The target was a secretion system C-terminal sorting domain-containing protein from an Ignavibacteriota bacterium, possibly a single domain of it. Its site spanned several strands and adjoining loops, where exposed hydrophobic side chains lay beside basic ones. The binder was a nanobody, and both chains are numbered sequentially, without an antibody scheme.

Target: MKNLITSVEQIDNIPVDFSLKQNYPNPFNPSTTIEYSIPSRNHVTLKVYDVLGKEVTTLVSDTKPSGNYQVSFDANNLSSGVYFYRIIAGNFQEVRKMILSK

Starting nanobody: QVQLVESGGGLVQAGGSLRLSCTASGRTDDLDFNAWFRQAPGKEREFLATVDYDGGDKYYMDSVKGRFTISRDKGKNTVYLQMDSLKPEDTAVYYCTAFIITPNIVSYWGQGTQVTVSS

Predicted starting complex, target first:
Amino acid sequence: MKNLITSVEQIDNIPVDFSLKQNYPNPFNPSTTIEYSIPSRNHVTLKVYDVLGKEVTTLVSDTKPSGNYQVSFDANNLSSGVYFYRIIAGNFQEVRKMILSK
Amino acid sequence: QVQLVESGGGLVQAGGSLRLSCTASGRTDDLDFNAWFRQAPGKEREFLATVDYDGGDKYYMDSVKGRFTISRDKGKNTVYLQMDSLKPEDTAVYYCTAFIITPNIVSYWGQGTQVTVSS
Repeated sequence: MKNLITSVEQIDNIPVDFSLKQNYPNPFNPSTTIEYSIPSRNHVTLKVYDVLGKEVTTLVSDTKPSGNYQVSFDANNLSSGVYFYRIIAGNFQEVRKMILSK
Repeated sequence: QVQLVESGGGLVQAGGSLRLSCTASGRTDDLDFNAWFRQAPGKEREFLATVDYDGGDKYYMDSVKGRFTISRDKGKNTVYLQMDSLKPEDTAVYYCTAFIITPNIVSYWGQGTQVTVSS
């Protein structure tokens, strides 16, 4: 029996495609929100890198069901500048840049 | 591989202007954006400005906003930094950069060009 958990989840809210959106606010100080979408269950990594390509932190490393997601990034301990965030979910990969302006 | 060659640095009096140029060569089709950084003696490297490869989005740090202008000539694979109203505090080695971010983050850096602003 479908648990009908009847959770209020709307099926037509299931994303059609993978996506990684531009963070907001951008520029940010010191916190920003990153949104992504996955159309099917996947292991997702979302990591932040500096301009030398070194990993700064991992924001997401978990198996997620299909859906639209938000994650917060807090850069209190970082210097102003350019940073990158990269998602990997199955064969989907995307990188975007974000600007920390303290 | 991408190689970056900077030019246009030098000595200038406070209040003056300089235009830095940075020409990219090699495999440039995959470049995503350019940026300028500087490093003064004894200080950490400072991000200044960025421009997307297609010329779309530009951003400037507050320390240079209104005085510096980043621009790009797609036909020449050249990025510029126009520096106006220069101050002694702008004295530094200026670095041009180019980035590829998909599928992996790769940065290319020029050798740097010295800018010296005298009082």

All structures and binding outcomes described here were computed rather than measured.

In the starting complex, binder Phe33 of CDR1 and Phe99, Ile101 and Ile105 of CDR3 gathered around target Phe84. From CDR2, Asp52 paired with target Lys97 and Tyr59 lay against target Pro27 and Ile99. Each mutant was made from, and compared with, the best nanobody so far, called the template.

Ile101→Trp, Asn104→Gly and Ser107→Tyr, all in CDR3, were predicted to be severely damaging. The new rings reached target Tyr49 and Leu52, and a backbone hydrogen bond from Trp101 to target Arg86 replaced the bond from Asn104. Binder Ile105 lost target Val95, however, perhaps through crowding.

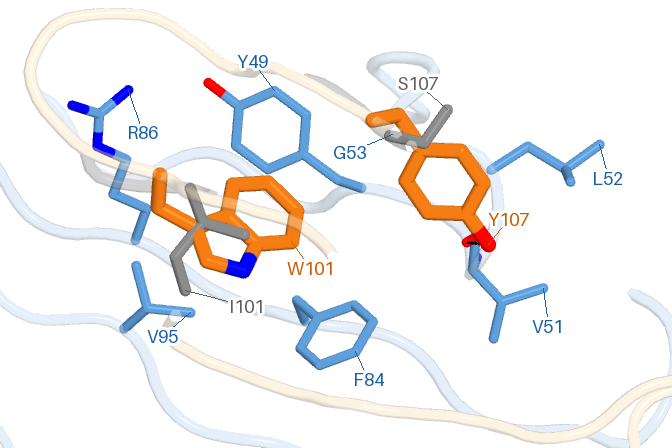
Ile101→Trp and Ser107→Tyr near target Tyr49, Leu52 and Phe84, with old side chains gray (overlaid on the new pose), new ones orange and target residues blue. Only one of the repeated predictions is pictured each time, with dashes for its possible hydrogen bonds; a bond that most other predictions lack is treated as absent in the text.

A damaging prediction followed for Asp52→Thr, Phe99→Tyr and Ile101→Leu. Leucine kept isoleucine's contacts, and Tyr99 took over from binder Ser107 in hydrogen bonding to the target Val51 backbone. Threonine gave up the salt bridge, although no single cause could be isolated.

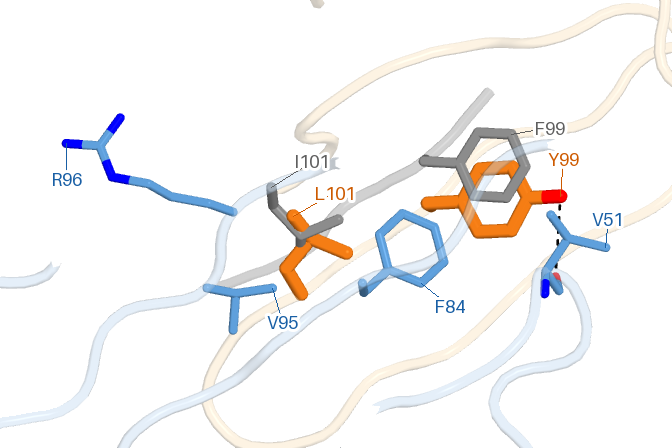
Ile101→Leu and Phe99→Tyr beside target Val51, Phe84 and Val95.

Phe33→His, Tyr59→Glu and Phe99→His were computed to be very damaging. His33 lost target Val82, His99 lost target Phe84, and Glu59 lacked tyrosine's hydrogen bond to target Ser101. The smaller, more polar histidine rings probably covered this hydrophobic surface poorly.

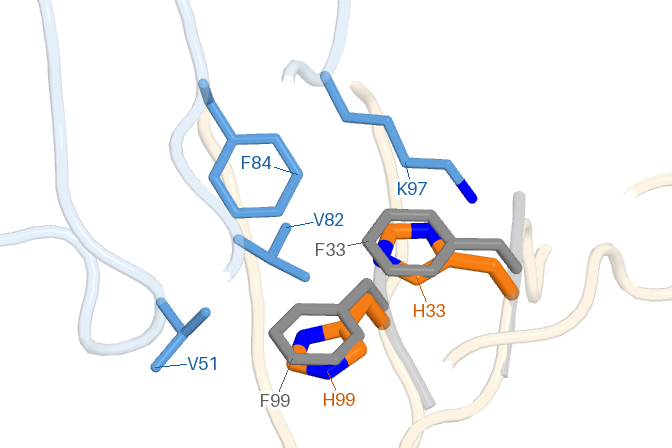
Phe33→His and Phe99→His with target Val51, Val82 and Phe84.

The mutant carrying Asp52→Thr, Pro103→Gly and Ser107→Gly was predicted to be tolerated, with no clear change, so the template stayed. The salt bridge and hydrogen bonds to target Arg86 and Val51 disappeared, while binder Ile101 gained target Arg96. Those polar links seemed dispensable in this combination.

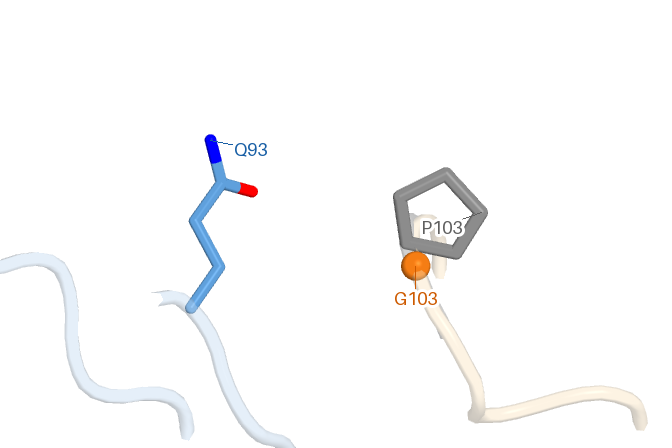
Pro103→Gly near target Gln93.

Ile101→Leu, Pro103→Gly and Asn104→Arg were predicted to be advantageous, and all entered the template. Leu101 still rested on target Phe84 and Val95, and Gly103 kept the backbone hydrogen bond to target Arg86, which Arg104 only grazed. At target Val51, framework Phe37 gained a contact as binder Ser107 lost its hydrogen bond. Replacing rigid proline may have helped CDR3 settle, but the contacts offered no clear explanation.

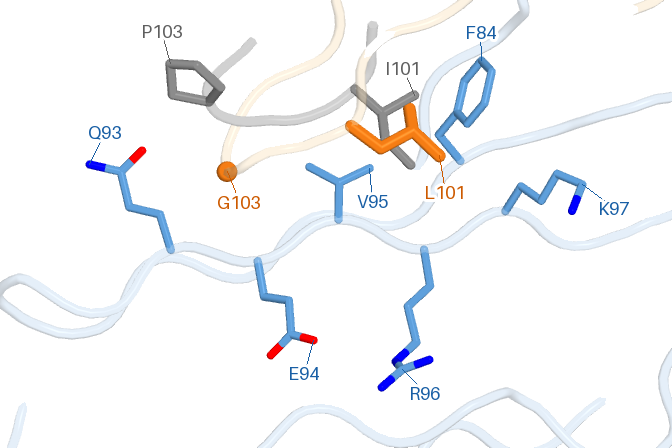
Ile101→Leu and Pro103→Gly beside target Phe84, Gln93 and Val95.

Asp52→Asn, Ile105→Val and Ser107→Ala were neutral in the prediction and were not kept. Asparagine held target Lys97 by a hydrogen bond instead of a salt bridge, and the shorter valine no longer reached target Tyr49. Alanine replaced a serine that by now contributed little contact.

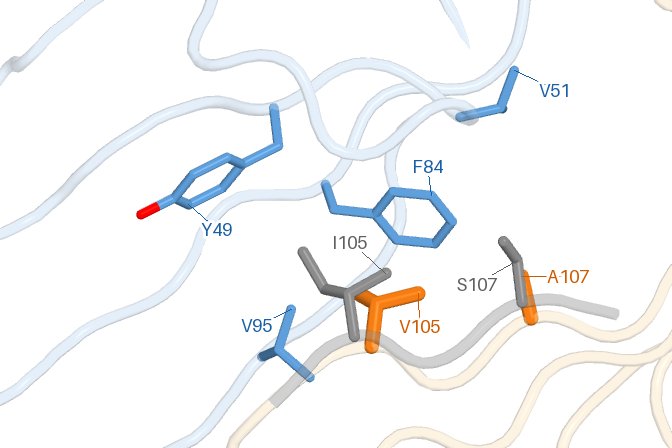
Ile105→Val and Ser107→Ala with target Tyr49, Val51 and Phe84.

Severe damage was predicted for Thr50→Ser and Tyr59→Leu in CDR2, combined with Gly103→Ala. Leu59 retained target Ile99 but lost target Pro27 and Ser101, and framework Trp109 left target Val51. New contacts elsewhere apparently did not compensate.

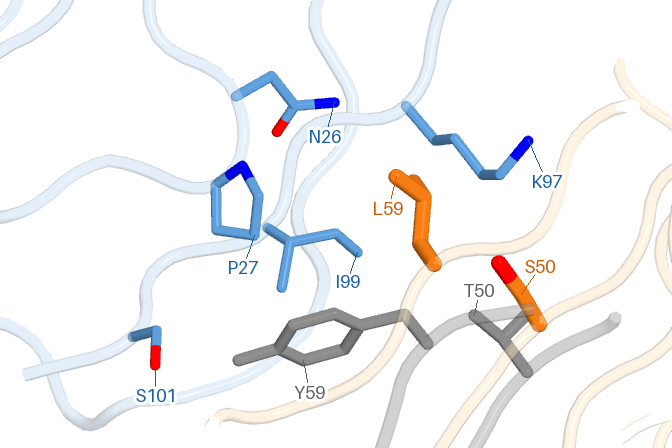
Tyr59→Leu and Thr50→Ser near target Pro27, Lys97 and Ile99.

Tyr59→Phe, Leu101→Phe and Gly103→Ala were expected to be strongly damaging. The only contact lost was the tyrosine's hydrogen bond to target Ser101. That hydroxyl may have mattered, but so might the extra bulk at binder position 101 or the reduced flexibility at 103.

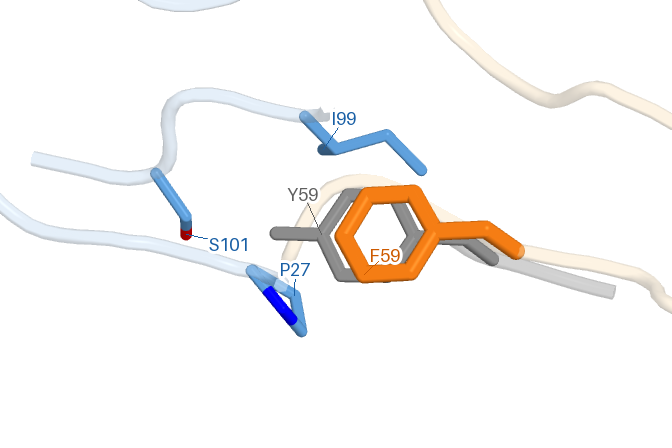
Tyr59→Phe with target Pro27, Ile99 and Ser101.

For Leu101→Ile, Ile105→Val and Ser107→Ala, the predicted effect was damaging. Ile101 added target Arg96, but binder Gly103 lost its bond to target Arg86. Because the latter two substitutions had been tolerated in another combination, suspicion fell on isoleucine, without proof.

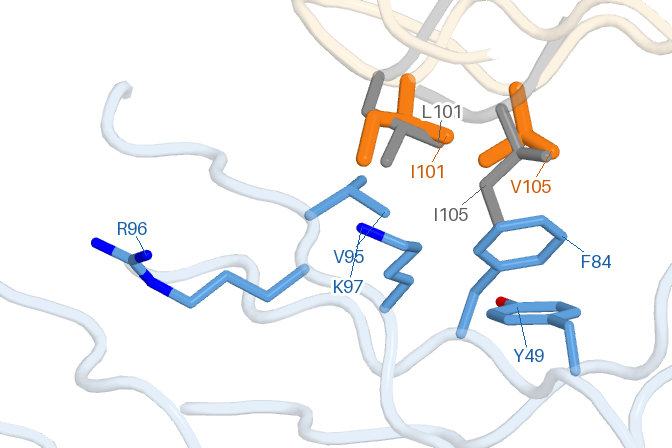
Leu101→Ile and Ile105→Val beside target Phe84, Val95 and Arg96.

Asp32→Ser in CDR1, with Ile105→Val and Val106→Ile in CDR3, was computed to be advantageous, and this mutant became the template. Val105 kept target Phe84 and Val95 while releasing target Tyr49. Binder positions 32 and 106 had no lasting contact before or after, so the interface left the gain unexplained.

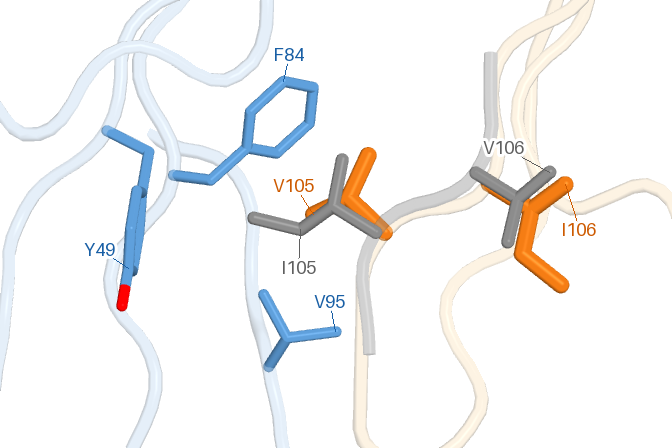
Ile105→Val and Val106→Ile with target Tyr49, Phe84 and Val95.

Phe99→Tyr, Val105→Thr and Ser107→Leu were predicted to be highly damaging. Threonine, similar to valine in shape but polar, left the hydrophobic patch, while Leu107 met target Leu52. The nanobody shifted, with its Leu101 losing target Phe84 and its Tyr59 losing target Pro27.

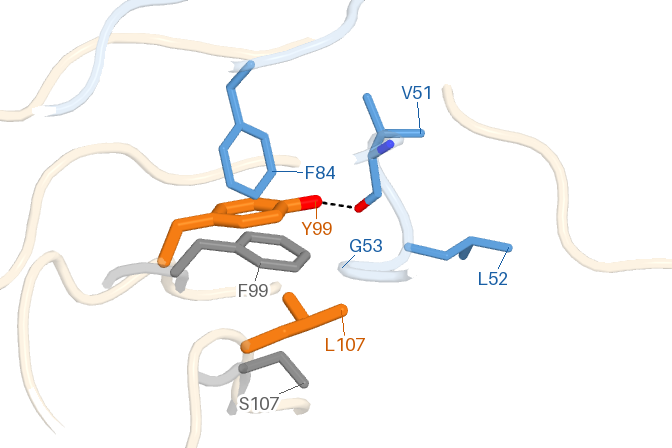
Phe99→Tyr and Ser107→Leu near target Val51, Leu52 and Phe84, with the old binder overlaid on the new pose.

Leu101→Glu, Arg104→Phe and Val105→Leu brought heavy predicted damage. Glu101 bonded to the target Lys97 backbone but abandoned target Phe84 and Arg96. Leu105 exchanged target Val95 for Tyr49, and Phe104 leaned on target Arg86. Placing a carboxylate in the hydrophobic cluster was a plausible cost.

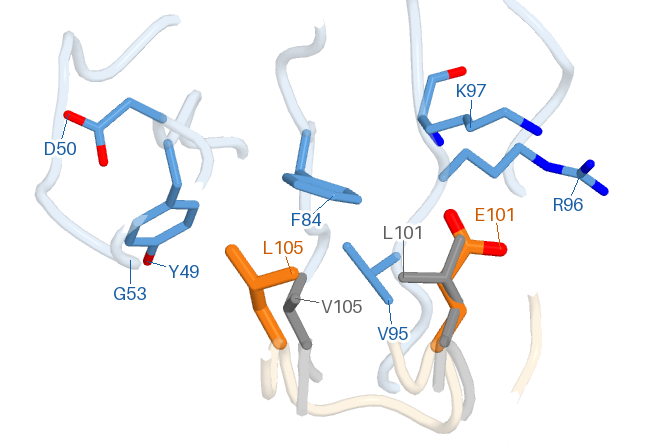
Leu101→Glu and Val105→Leu among target Tyr49, Phe84, Val95 and Lys97.

Together, Phe33→Asp, Phe99→Val and Thr102→Trp were modelled as severely damaging. Asp33 formed a salt bridge with target Lys97 but lost target Phe84, and Trp102 found no stable partner. Both Val99 and framework Trp109 missed target Val51, suggesting that an ion pair could not replace the lost nonpolar cover.

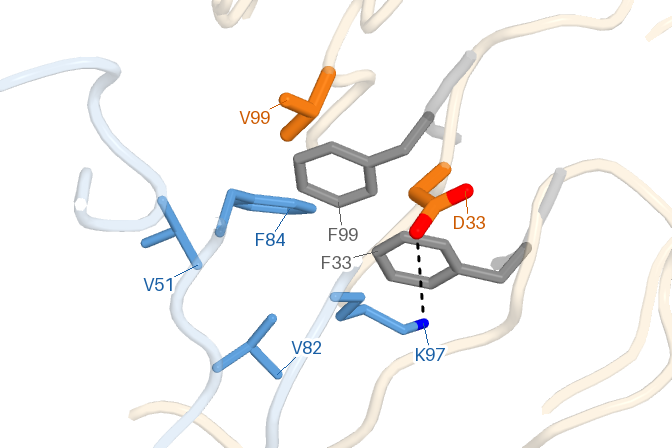
Phe33→Asp and Phe99→Val with target Val51, Phe84 and Lys97.

The CDR3 substitutions Gly103→Arg, Arg104→Lys and Ser107→Asn were predicted to be damaging. Arg103 kept the bond to target Arg86 and added contacts with target Asn91 and Gln93, while Asn107 bonded to the target Val51 backbone. These gains did not explain the decline, which may have reflected the cost of ordering and desolvating polar groups.

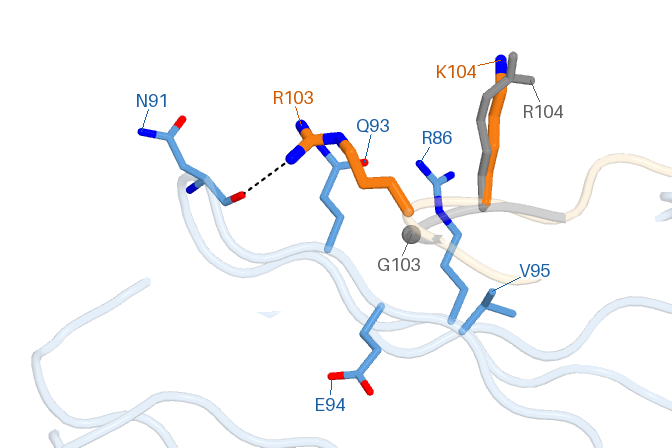
Gly103→Arg and Arg104→Lys near target Arg86, Asn91 and Gln93.

With Thr50→Gln, Leu101→Thr and Ser107→Asn, the computed damage was large. Gln50 and Asn107 made hydrogen bonds to target Lys97 and Val51, respectively, but the small Thr101 lost target Val95 and Arg96. Binder Gly103 and Trp109 also lost their contacts, suggesting a less well seated CDR3.

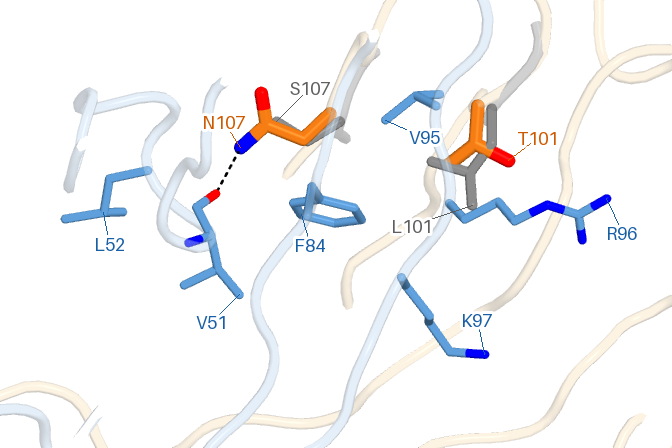
Leu101→Thr and Ser107→Asn beside target Val51, Phe84 and Val95.

Thr50→Asn, Asp52→Phe and Gly103→Leu were predicted to be very damaging. They removed the charged partner of target Lys97 and added bulk near target Arg86. No reliable complex emerged, so the new contacts were unknown.

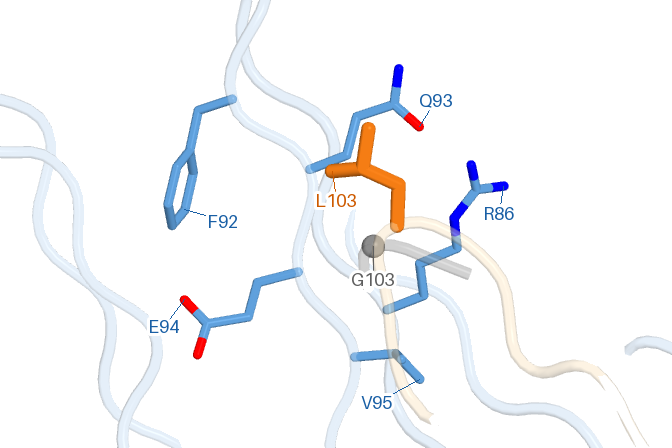
Gly103→Leu, overlaid on the template's pose, near target Arg86 and Gln93.

Phe33→Tyr, Thr50→Ser and Arg104→Lys were also severely damaging in the prediction, and the mutant could not be placed with confidence. Of the replaced residues, only Phe33 had been closely engaged, against target Phe84 and Lys97. An ill-accommodated hydroxyl there was one possible cause.

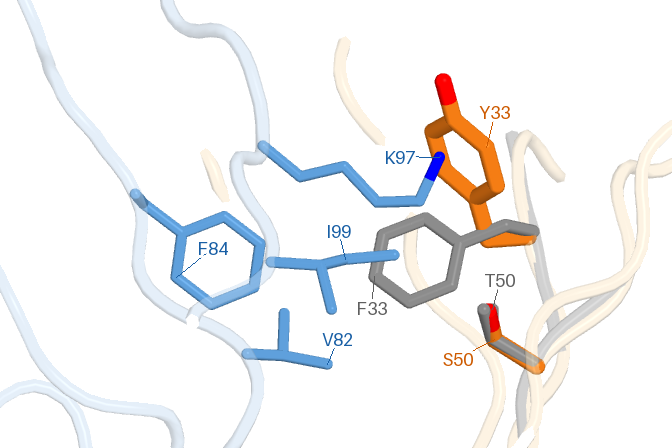
Phe33→Tyr and Thr50→Ser, overlaid on the template's pose, with target Val82, Phe84 and Lys97.

Phe33→Asp, Phe99→Tyr and Leu101→Tyr were expected to be strongly damaging. Asp33 again traded target Phe84 for a salt bridge with target Lys97. Both tyrosines stayed on target Phe84, though Tyr101 lost target Arg96, and the cluster had probably become too polar.

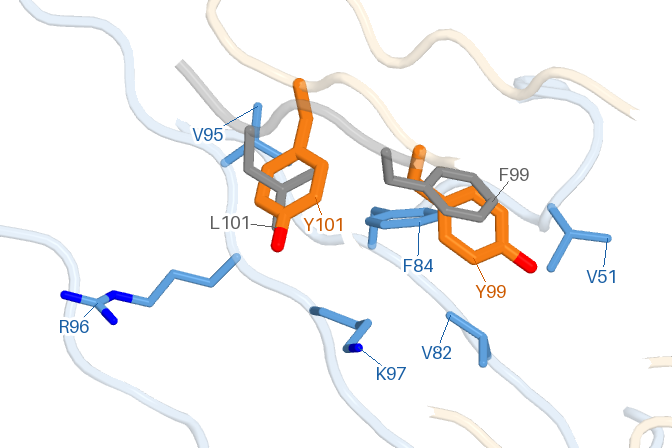
Leu101→Tyr and Phe99→Tyr against target Val51, Phe84 and Val95.

The best design therefore carried Asp32→Ser, Ile101→Leu, Pro103→Gly, Asn104→Arg, Ile105→Val and Val106→Ile. The set was predicted to be highly advantageous relative to the start, with a confidently modelled interface.

Final nanobody: QVQLVESGGGLVQAGGSLRLSCTASGRTDDLSFNAWFRQAPGKEREFLATVDYDGGDKYYMDSVKGRFTISRDKGKNTVYLQMDSLKPEDTAVYYCTAFILTGRVISYWGQGTQVTVSS

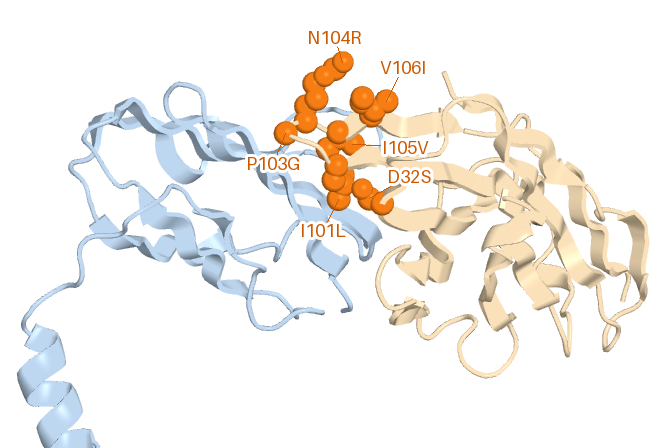
The final complex, with the target pale blue, the binder pale orange and side chains differing from the start as orange spheres.

The predictions favored nonpolar cover for target Phe84, Val95 and Val51: phenylalanines at binder positions 33 and 99, leucine at 101 and a compact aliphatic residue at 105. Framework Phe37 and Trp109 added to the cover of target Val51, and framework Phe47 met target Gly81 and Val82. Around this core, they favored binder Tyr59 against target Pro27 and Ile99, and binder Gly103 with its backbone bonded to target Arg86. Binder Asp52 suited target Lys97, although small neutral polar replacements were tolerated in some combinations.

Since substitutions always came in groups, these preferences remained inferences. The disfavored mutants included those with polar or charged groups in the core, an aromatic ring at binder position 101, or a replacement for binder Tyr59 or Gly103. Extra hydrogen bonds and salt bridges did not rescue predicted binding when hydrophobic packing was lost.